The surface of dihydrolipoamide dehydrogenase that this 88-residue minibinder covers comprises a β-sheet with an exposed edge, an adjacent helix and part of the N-terminal segment of the chain shown.

Target sequence: MQPYPFHFARQGVEYTIGKFPFAANSRAKCNNDTDGLVKVLADKHTDRLLGAHLIGPAAGELINEAALAMEYGASCEDVARVCHAHPTCSEAFREANLAAYFGKPINF

Starting binder: SRLLREIEEVLEKLKKNPDDPEIQKEAFKVISRFYDAVGIEGLQTLVPDKDLPRARILSRDSINPGDPDYAENLITLLSGILFIYSNN

Backbone model:
């Protein structure tokens, strides 16, 4: 697992990555505004959301959901379990979190 | 792409000489060209504060030359652009 290039490289934190392109998002398709993607980082062992990078429709609005989640210590599973209204660009953020969650070991 | 290569180059310059005002100006110009080229709402980057657990939101519009952390903010934003386009 590759360390996160900012603070986590110095701390040796292992992370997983979840990503989702806006080209696959229903609201972005309806608006014909499909360039960009969501990429999130989760702690490999705890699933805690460590960071998010967004390019695309409503990125400035969506980043606030990510910031709130991080402030309250949310995991990627926490975000993915929340109902996101359909169709919204915020579903892309949910999908990226879901991808990060499934990309890590799950203890039975 | 050519623009992502420019971002890599200026990032390395800035890491070596973070307080050099000419390199800082170059970095901001490259960031600005990136935002113009993507033609969308621009990059929004959320990273942890170096003193976790605080989160920081960075974009071209949120970084200011008067900020004592300006060089660090430029480095973080350039790194975020490269990260979002990496194959990982």
């Amino acid at each position: 697992m590759q360390p996160y290039p900012f603070h986590f490289a110095r701390q040796g934190v292992e992370y997983t990555i979840g990503k989702f392109p806006f080209a696959a998002n229903s609201r972005a398709k309806c608006n014909n505004d499909t360039d960009g993607l969501v990429k999130v980082l989760a702690d490999k062992h705890t699933d805690r959301l460590l960071g998010a990078h967004l390019i695309g429709p409503a990125a400035g609005e969506l980043i606030n959901e990510a910031a709130l989640a991080m402030e309250y210590g949310a995991s990627c599973e926490d975000v993915a379990r929340v109902c996101h209204a359909h169709p919204t660009c915020s579903e892309a953020f949910r999908e990226a979190n879901l991808a990060a969650y499934f990309g890590k070991p799950i203890n039975f | 792409s050519r623009l992502l290569r420019e971002i890599e180059e200026v990032l390395e310059k800035l890491k070596k000489n973070p307080d050099d005002p000419e390199i800082q100006k170059e970095a901001f110009k490259v960031i600005s060209r990136f935002y113009d080229a993507v033609g969308i709402e621009g990059l929004q980057t959320l990273v942890p504060d170096k003193d976790l657990p605080r989160a920081r939101i960075l974009s071209r519009d949120s970084i200011n030359p008067g900020d004592p952390d300006y060089a660090e903010n430029l480095i973080t934003l350039l790194s975020g652009i490269l990260f979002i386009y990496s194959n990982n």

All structures, and the effect of each sequence change, are computed rather than measured. Initially, the binder's first strand pairs with the sheet edge at target Ala52 and Leu54, its second strand meets the target helix, and its third helix lies across the sheet. Each candidate introduces substitutions into the incumbent, the best binder so far.

## Candidate 1

Asp49→Tyr alters a loop residue with no stable target contact, and Tyr85→Met replaces a third-helix ring resting on target Ile55. Together, the changes increase predicted affinity, and both are carried forward. Neither new side chain engages the target consistently, so the contacts do not explain the gain.

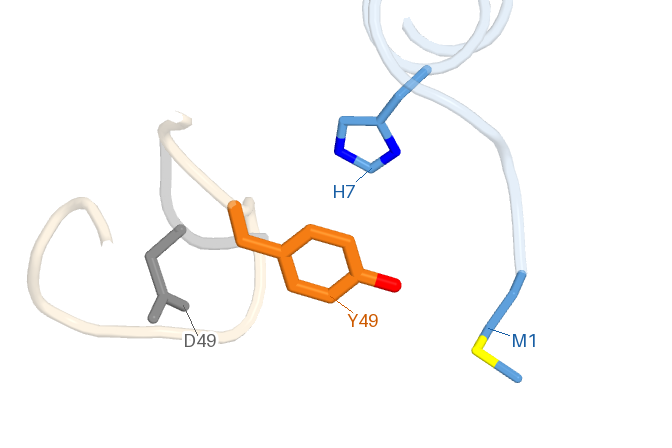
Asp49→Tyr, with the old side chain in gray, the new one in orange, and target Met1 and His7 in blue. Only one of the repeated predictions is pictured each time, with dashes for its possible hydrogen bonds; a bond that most other predictions lack is treated as absent in the text.

## Candidate 2

Leu43→Asn makes a loop residue polar where it grazes target His53 and Leu54. The substitution is predicted to weaken binding and is discarded. No reliable pose emerges, so a need for hydrophobic bulk here is only a tentative inference.

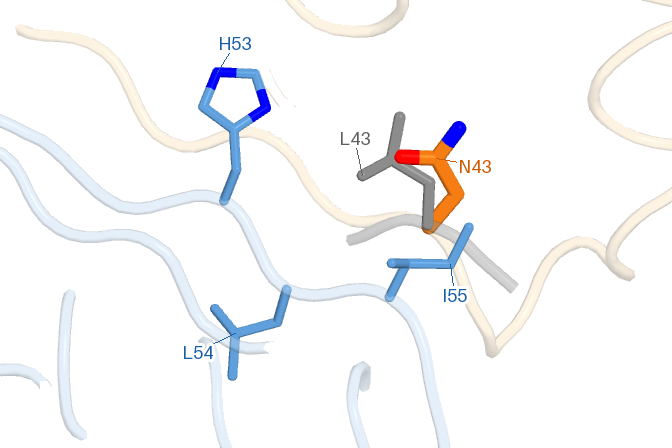
Leu43→Asn beside target His53, Leu54 and Ile55.

## Candidate 3

Ile84→His replaces a third-helix residue seated against target Leu37, His53, Leu54 and Ile55. The candidate underperforms the incumbent in the prediction and cannot be placed with confidence. A flat, polar imidazole probably suits this largely aliphatic patch less well than isoleucine does.

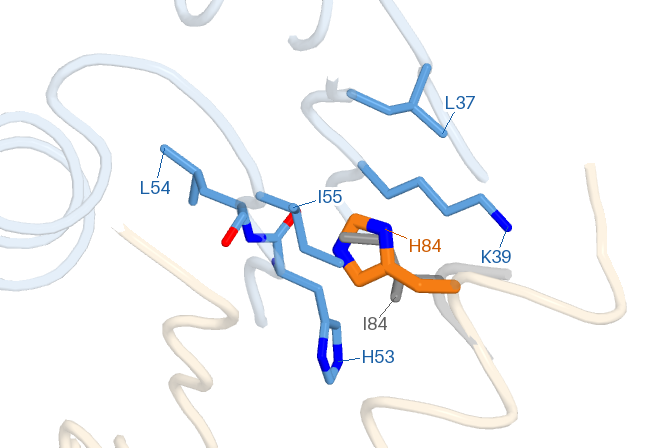
Ile84→His among target Leu37, His53, Leu54 and Ile55.

## Candidate 4

Thr45→Leu changes a first-strand residue brushing target Ala52, His53 and Ile63, while Ser86→His changes a loop residue hydrogen-bonded to target Lys39. The pair renders the modelled binder less sticky toward the target. Leu45 settles against target His53, but His86 loses both bonds to target Lys39. That loss may contribute, although neither substitution is tested alone.

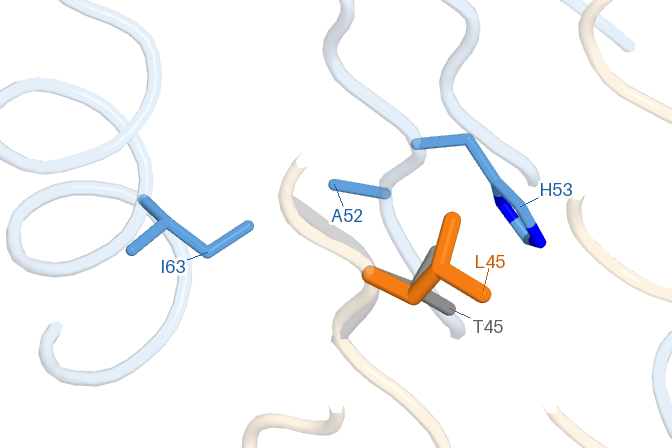
Thr45→Leu near target Ala52, His53 and Ile63.

## Candidate 5

Pro48→Ser removes a first-strand ring lying against target Phe8. The change does not appreciably alter predicted affinity, and proline stays. Ser48 forms a backbone hydrogen bond with target Leu50 and contacts target Met70, perhaps offsetting the lost packing.

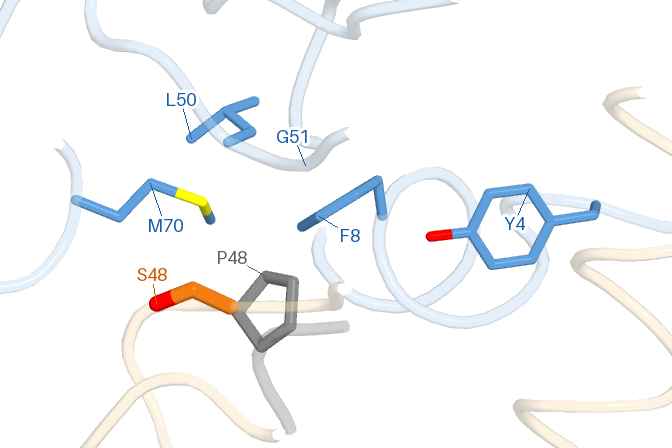
Pro48→Ser with target Phe8, Leu50 and Met70.

## Candidate 6

Asn88→Trp enlarges the binder's terminal residue, whose backbone hydrogen-bonds to target Lys39. Binding is predicted to weaken. Tryptophan lies instead against target Asp35 and Gly36, a loop that probably offers too little hydrophobic surface to repay the lost bond.

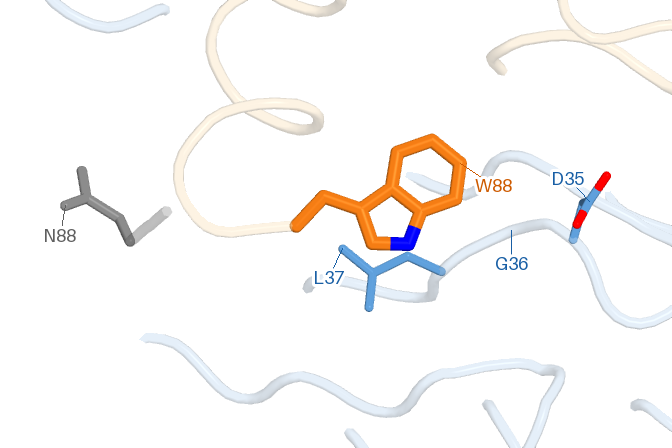
Asn88→Trp near target Asp35, Gly36 and Leu37, with the old binder superposed on the new pose.

## Candidate 7

Phe83→Trp enlarges a third-helix ring surrounded by target Pro5, Ile17, Lys39, Leu41 and His53, and Ser86→Trp replaces a hydrogen-bond partner of target Lys39. The candidate is predicted to underperform the incumbent. Its pose is uncertain; crowding by either indole is plausible, but no contacts confirm it.

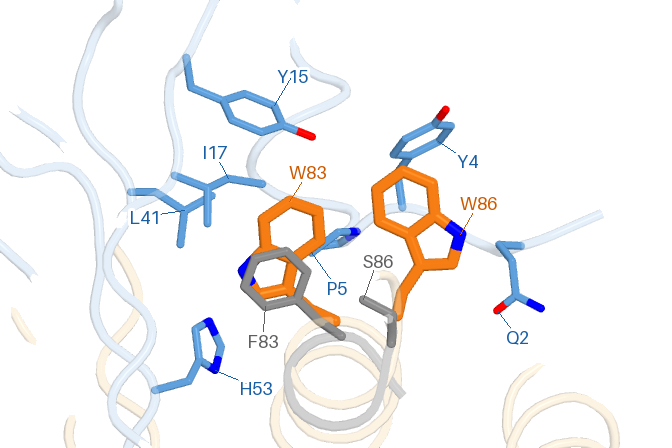
Phe83→Trp and Ser86→Trp with target Pro5, Ile17, Leu41 and His53.

## Candidate 8

Glu41→Leu and Arg54→Asn remove two loop charges, the first skimming target Ile55, Gly56, Ala59 and Gly60, the second target Glu71. The binder is predicted to be far less sticky, and no dependable pose results. Both sites may favor polar interactions that the new residues cannot supply, but their contributions are inseparable.

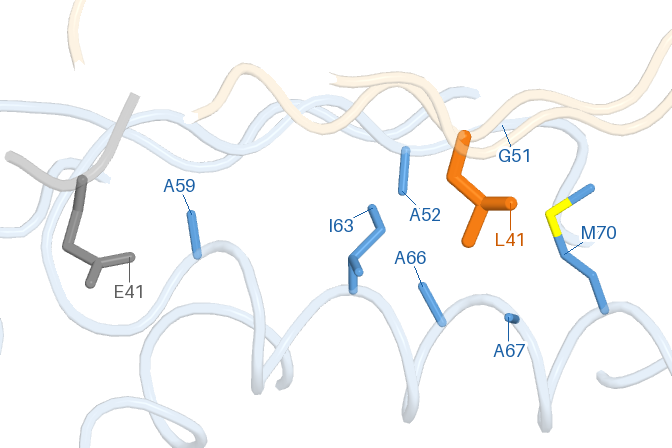
Glu41→Leu, superposed on the earlier design's pose, with target Ala52, Ala59 and Ile63.

## Candidate 9

Ile57→Ala shortens a second-strand residue contacting target Ile63 and Ala67, and Ser79→Asp charges a third-helix position grazing target Pro3 and Tyr4. The changes decrease predicted affinity. The pose shifts, Ala57 reaches only target Ile63, and Asp79 finds no lasting partner. Reduced hydrophobic burial, the added charge or both could be responsible.

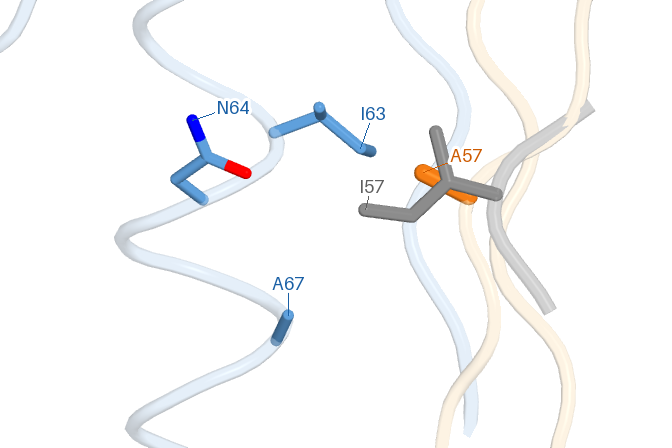
Ile57→Ala opposite target Ile63, Asn64 and Ala67.

## Candidate 10

Glu41→Lys reverses the loop charge lying loosely against target Ile55, Gly56, Ala59 and Gly60. Binding is predicted to remain about the same, so glutamate stays. Lysine only brushes target Ala59, and its tolerance suggests that the glutamate's negative charge contributes little.

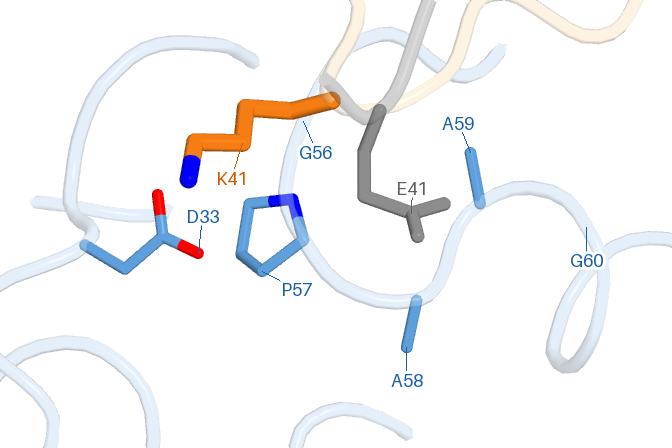
Glu41→Lys beside target Gly56 through Gly60.

## Candidate 11

Thr45→Gln lengthens a polar strand residue in light contact with target Ala52, His53 and Ile63. In the prediction, the candidate performs like the incumbent, which is retained. Glutamine rests on target His53, apparently without net benefit.

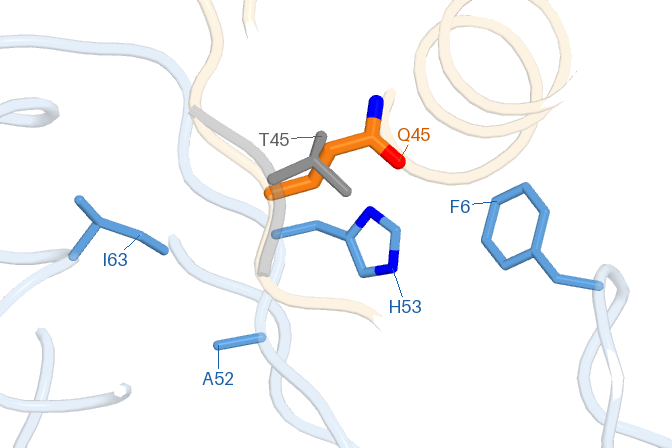
Thr45→Gln with target Phe6, Ala52, His53 and Ile63.

## Candidate 12

Leu46→Trp and Pro48→Tyr place aromatics in the first strand, where leucine lightly touches target Tyr4 and Met70 and proline meets target Phe8. They leave the modelled binder less sticky. Trp46 merely grazes target Ala52 and His53, and Tyr48 has no consistent partner, suggesting that one or both rings fit poorly along the sheet edge.

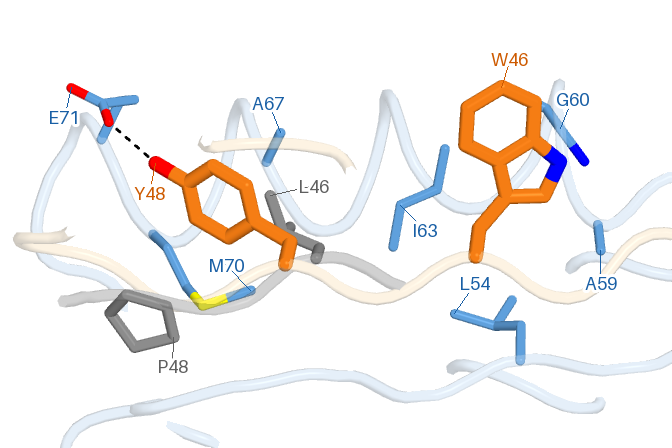
Leu46→Trp and Pro48→Tyr with target Ile63, Ala67 and Met70, the old binder superposed on the new pose.

## Candidate 13

Gly80→Ser adds a small side chain where the third helix scarcely reaches target His53. The change increases predicted affinity and enters the incumbent. Serine hydrogen-bonds to that histidine and contacts target Phe6, while binder Leu43, Leu46 and Val47 gain packing. It probably fills a small gap, and may also steady the helix relative to flexible glycine.

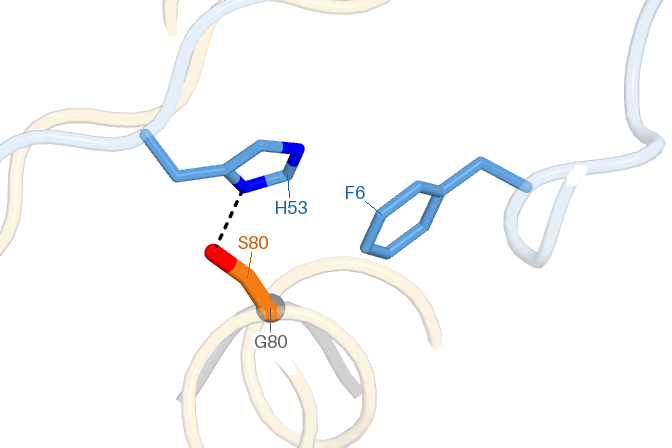
Gly80→Ser beside target Phe6 and His53.

## Candidate 14

Leu46→Ala trims a strand residue now packed against target Ala52, Ile63, Ala66, Ala67 and Met70. The substitution is predicted to strengthen binding and is kept. Alanine preserves the backbone bond to target Ala52 and the contacts with target Ile63 and Ala67, while binder Thr45 gains hydrogen bonds to target Ala52 and His53. The smaller side chain may let the strand seat more closely.

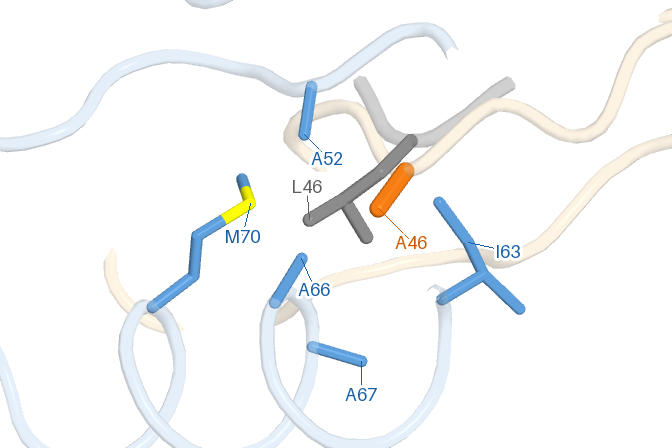
Leu46→Ala facing target Ala52, Ile63, Ala66, Ala67 and Met70.

## Candidate 15

In the third helix, Glu72→Asp shortens a residue without a stable contact, and Ser80→Asp replaces the hydroxyl bonded to target His53. The candidate is predicted to fall short of the incumbent. Asp72 remains unengaged, Asp80 touches the histidine without bonding, and binder Thr45 loses its hydrogen bonds to the target. Burying a carboxylate at position 80 is the likelier cause, though it is not isolated.

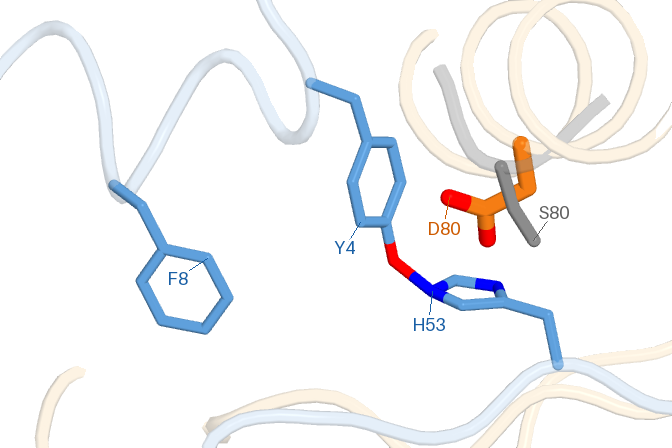
Ser80→Asp near target Tyr4, Phe8 and His53.

## Candidate 16

Thr45→Leu and Ser80→Thr alter two hydrogen-bond partners of target His53, the former also bonded to the backbone of target Ala52. The pair makes the binder far less sticky in the prediction. Both new residues contact the histidine, but those bonds vanish, as does a salt bridge from binder Arg54 to target Glu71. Added bulk around the histidine may disturb the wider fit.

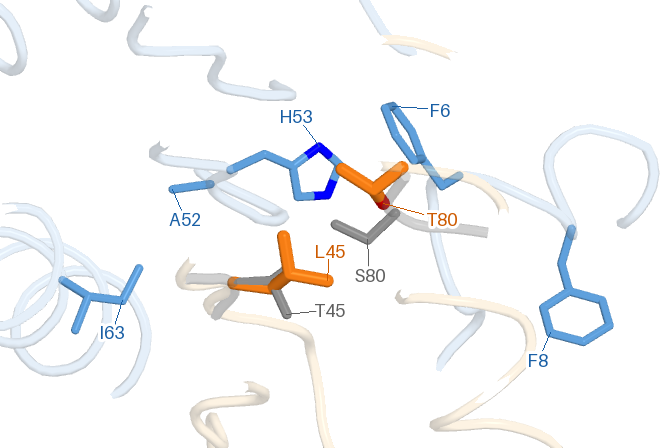
Thr45→Leu and Ser80→Thr with target Phe6, Ala52 and His53.

## Candidate 17

Gln44→Thr and Ala46→Met change the strand-pairing residues, which contact target Ala59, Gly60 and Ile63, and target Ile63 and Ala67, respectively. Predicted affinity decreases sharply. Backbone pairing survives, but Thr44 packs only against target Ile63, Met46 lies against target Ala67 and Met70, and binder Thr45 loses its hydrogen bonds. Shorter reach at 44 and renewed bulk at 46 may both contribute.

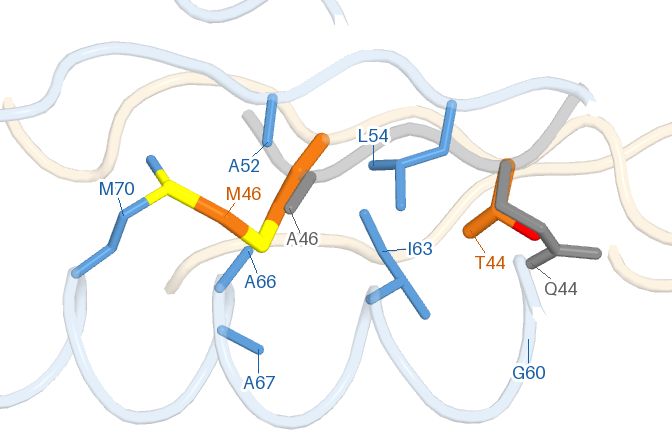
Gln44→Thr and Ala46→Met with target Ala52, Leu54, Ile63, Ala67 and Met70.

## Candidate 18

Gly42→Ile enlarges a loop residue skimming target Leu54, Ile55, Gly56 and Ala59, and Phe83→Glu replaces the ring against target Ile17, Lys39, Leu41 and His53. Binding is predicted to weaken greatly. Glu83 forms a salt bridge with target Lys39 but abandons target Ile17 and Leu41, and binder Leu43 loses its packing. The ion pair probably cannot replace hydrophobic burial, although isoleucine may also strain the loop.

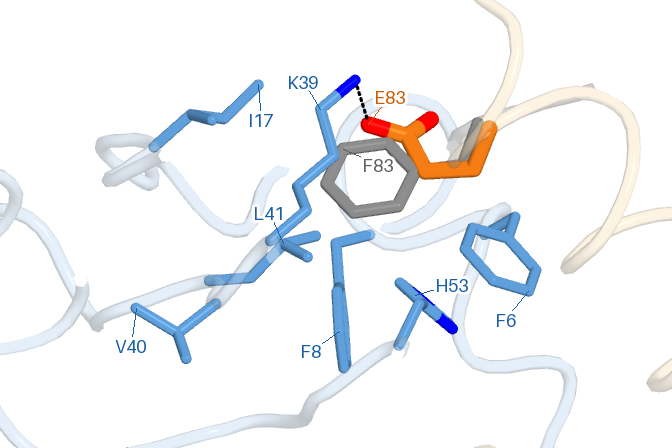
Phe83→Glu among target Ile17, Lys39, Leu41 and His53.

## Candidate 19

Glu41→Asp shortens the loop residue brushing target Gly56 through Gly60, and Thr45→Ala removes the side chain bonded to target Ala52 and His53. The candidate is predicted to outperform the incumbent and replaces it. Asp41 hydrogen-bonds to the backbone of target Gly60, at a helix N-terminus, where exposed amides generally suit a carboxylate. Ala45 makes only slight contact, and binder Ser80 loses its bond to target His53, so that hydrogen-bond network appears dispensable. Helix capping, reduced bulk or both may explain the gain.

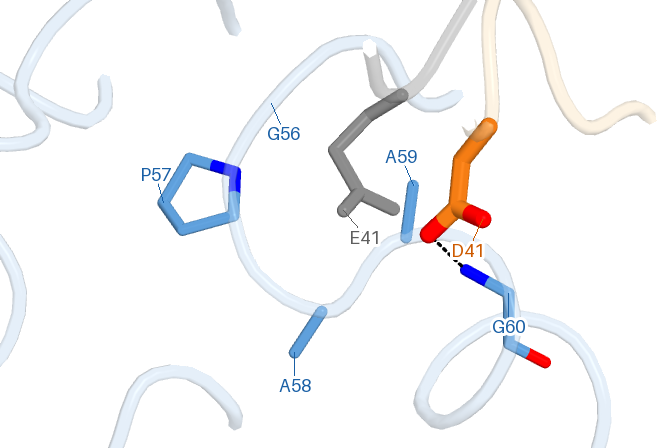
Glu41→Asp beside target Gly56 through Gly60.

## The resulting interface

The best design overall is candidate 19, which carries Glu41→Asp, Thr45→Ala, Leu46→Ala, Asp49→Tyr, Gly80→Ser and Tyr85→Met. It is predicted to bind far better than the starting design, through a confidently modelled interface.

Final binder: SRLLREIEEVLEKLKKNPDDPEIQKEAFKVISRFYDAVGIDGLQAAVPYKDLPRARILSRDSINPGDPDYAENLITLLSSILFIMSNN

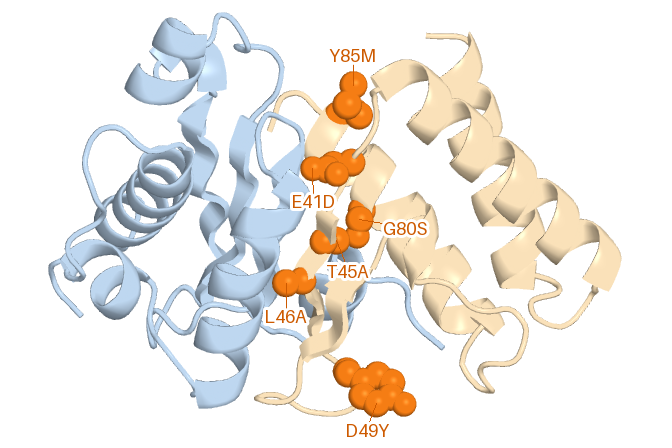
The final complex, with the target pale blue, the binder pale orange and the side chains that differ from the start as orange spheres.

The predictions favor a binder that extends the target's sheet, pairing Gln44 and a small residue at 46 with target Leu54 and Ala52. Hydrophobic residues flank this pairing: binder Phe83 and Ile84 on the sheet face, Leu43 against target His53 and Ile55, and Ile57 on the target helix. Serine is favored over glycine at 80, and the binder's tail is best left hydrogen-bonded to target Lys39 through Ser86 and Asn88. Asp41 with Ala45, and Tyr49 with Met85, are supported only as pairs.

The predictions disfavor the polar replacements tried at binder positions 43 and 84, and tryptophan at 88. Less certainly, because the substitutions come in combination, they argue against leucine at 45, bulky residues at 46 or 86, shorter ones at 44 or 57, extra size or charge at 80 or 83, and removing the charges at 41 and 54 together.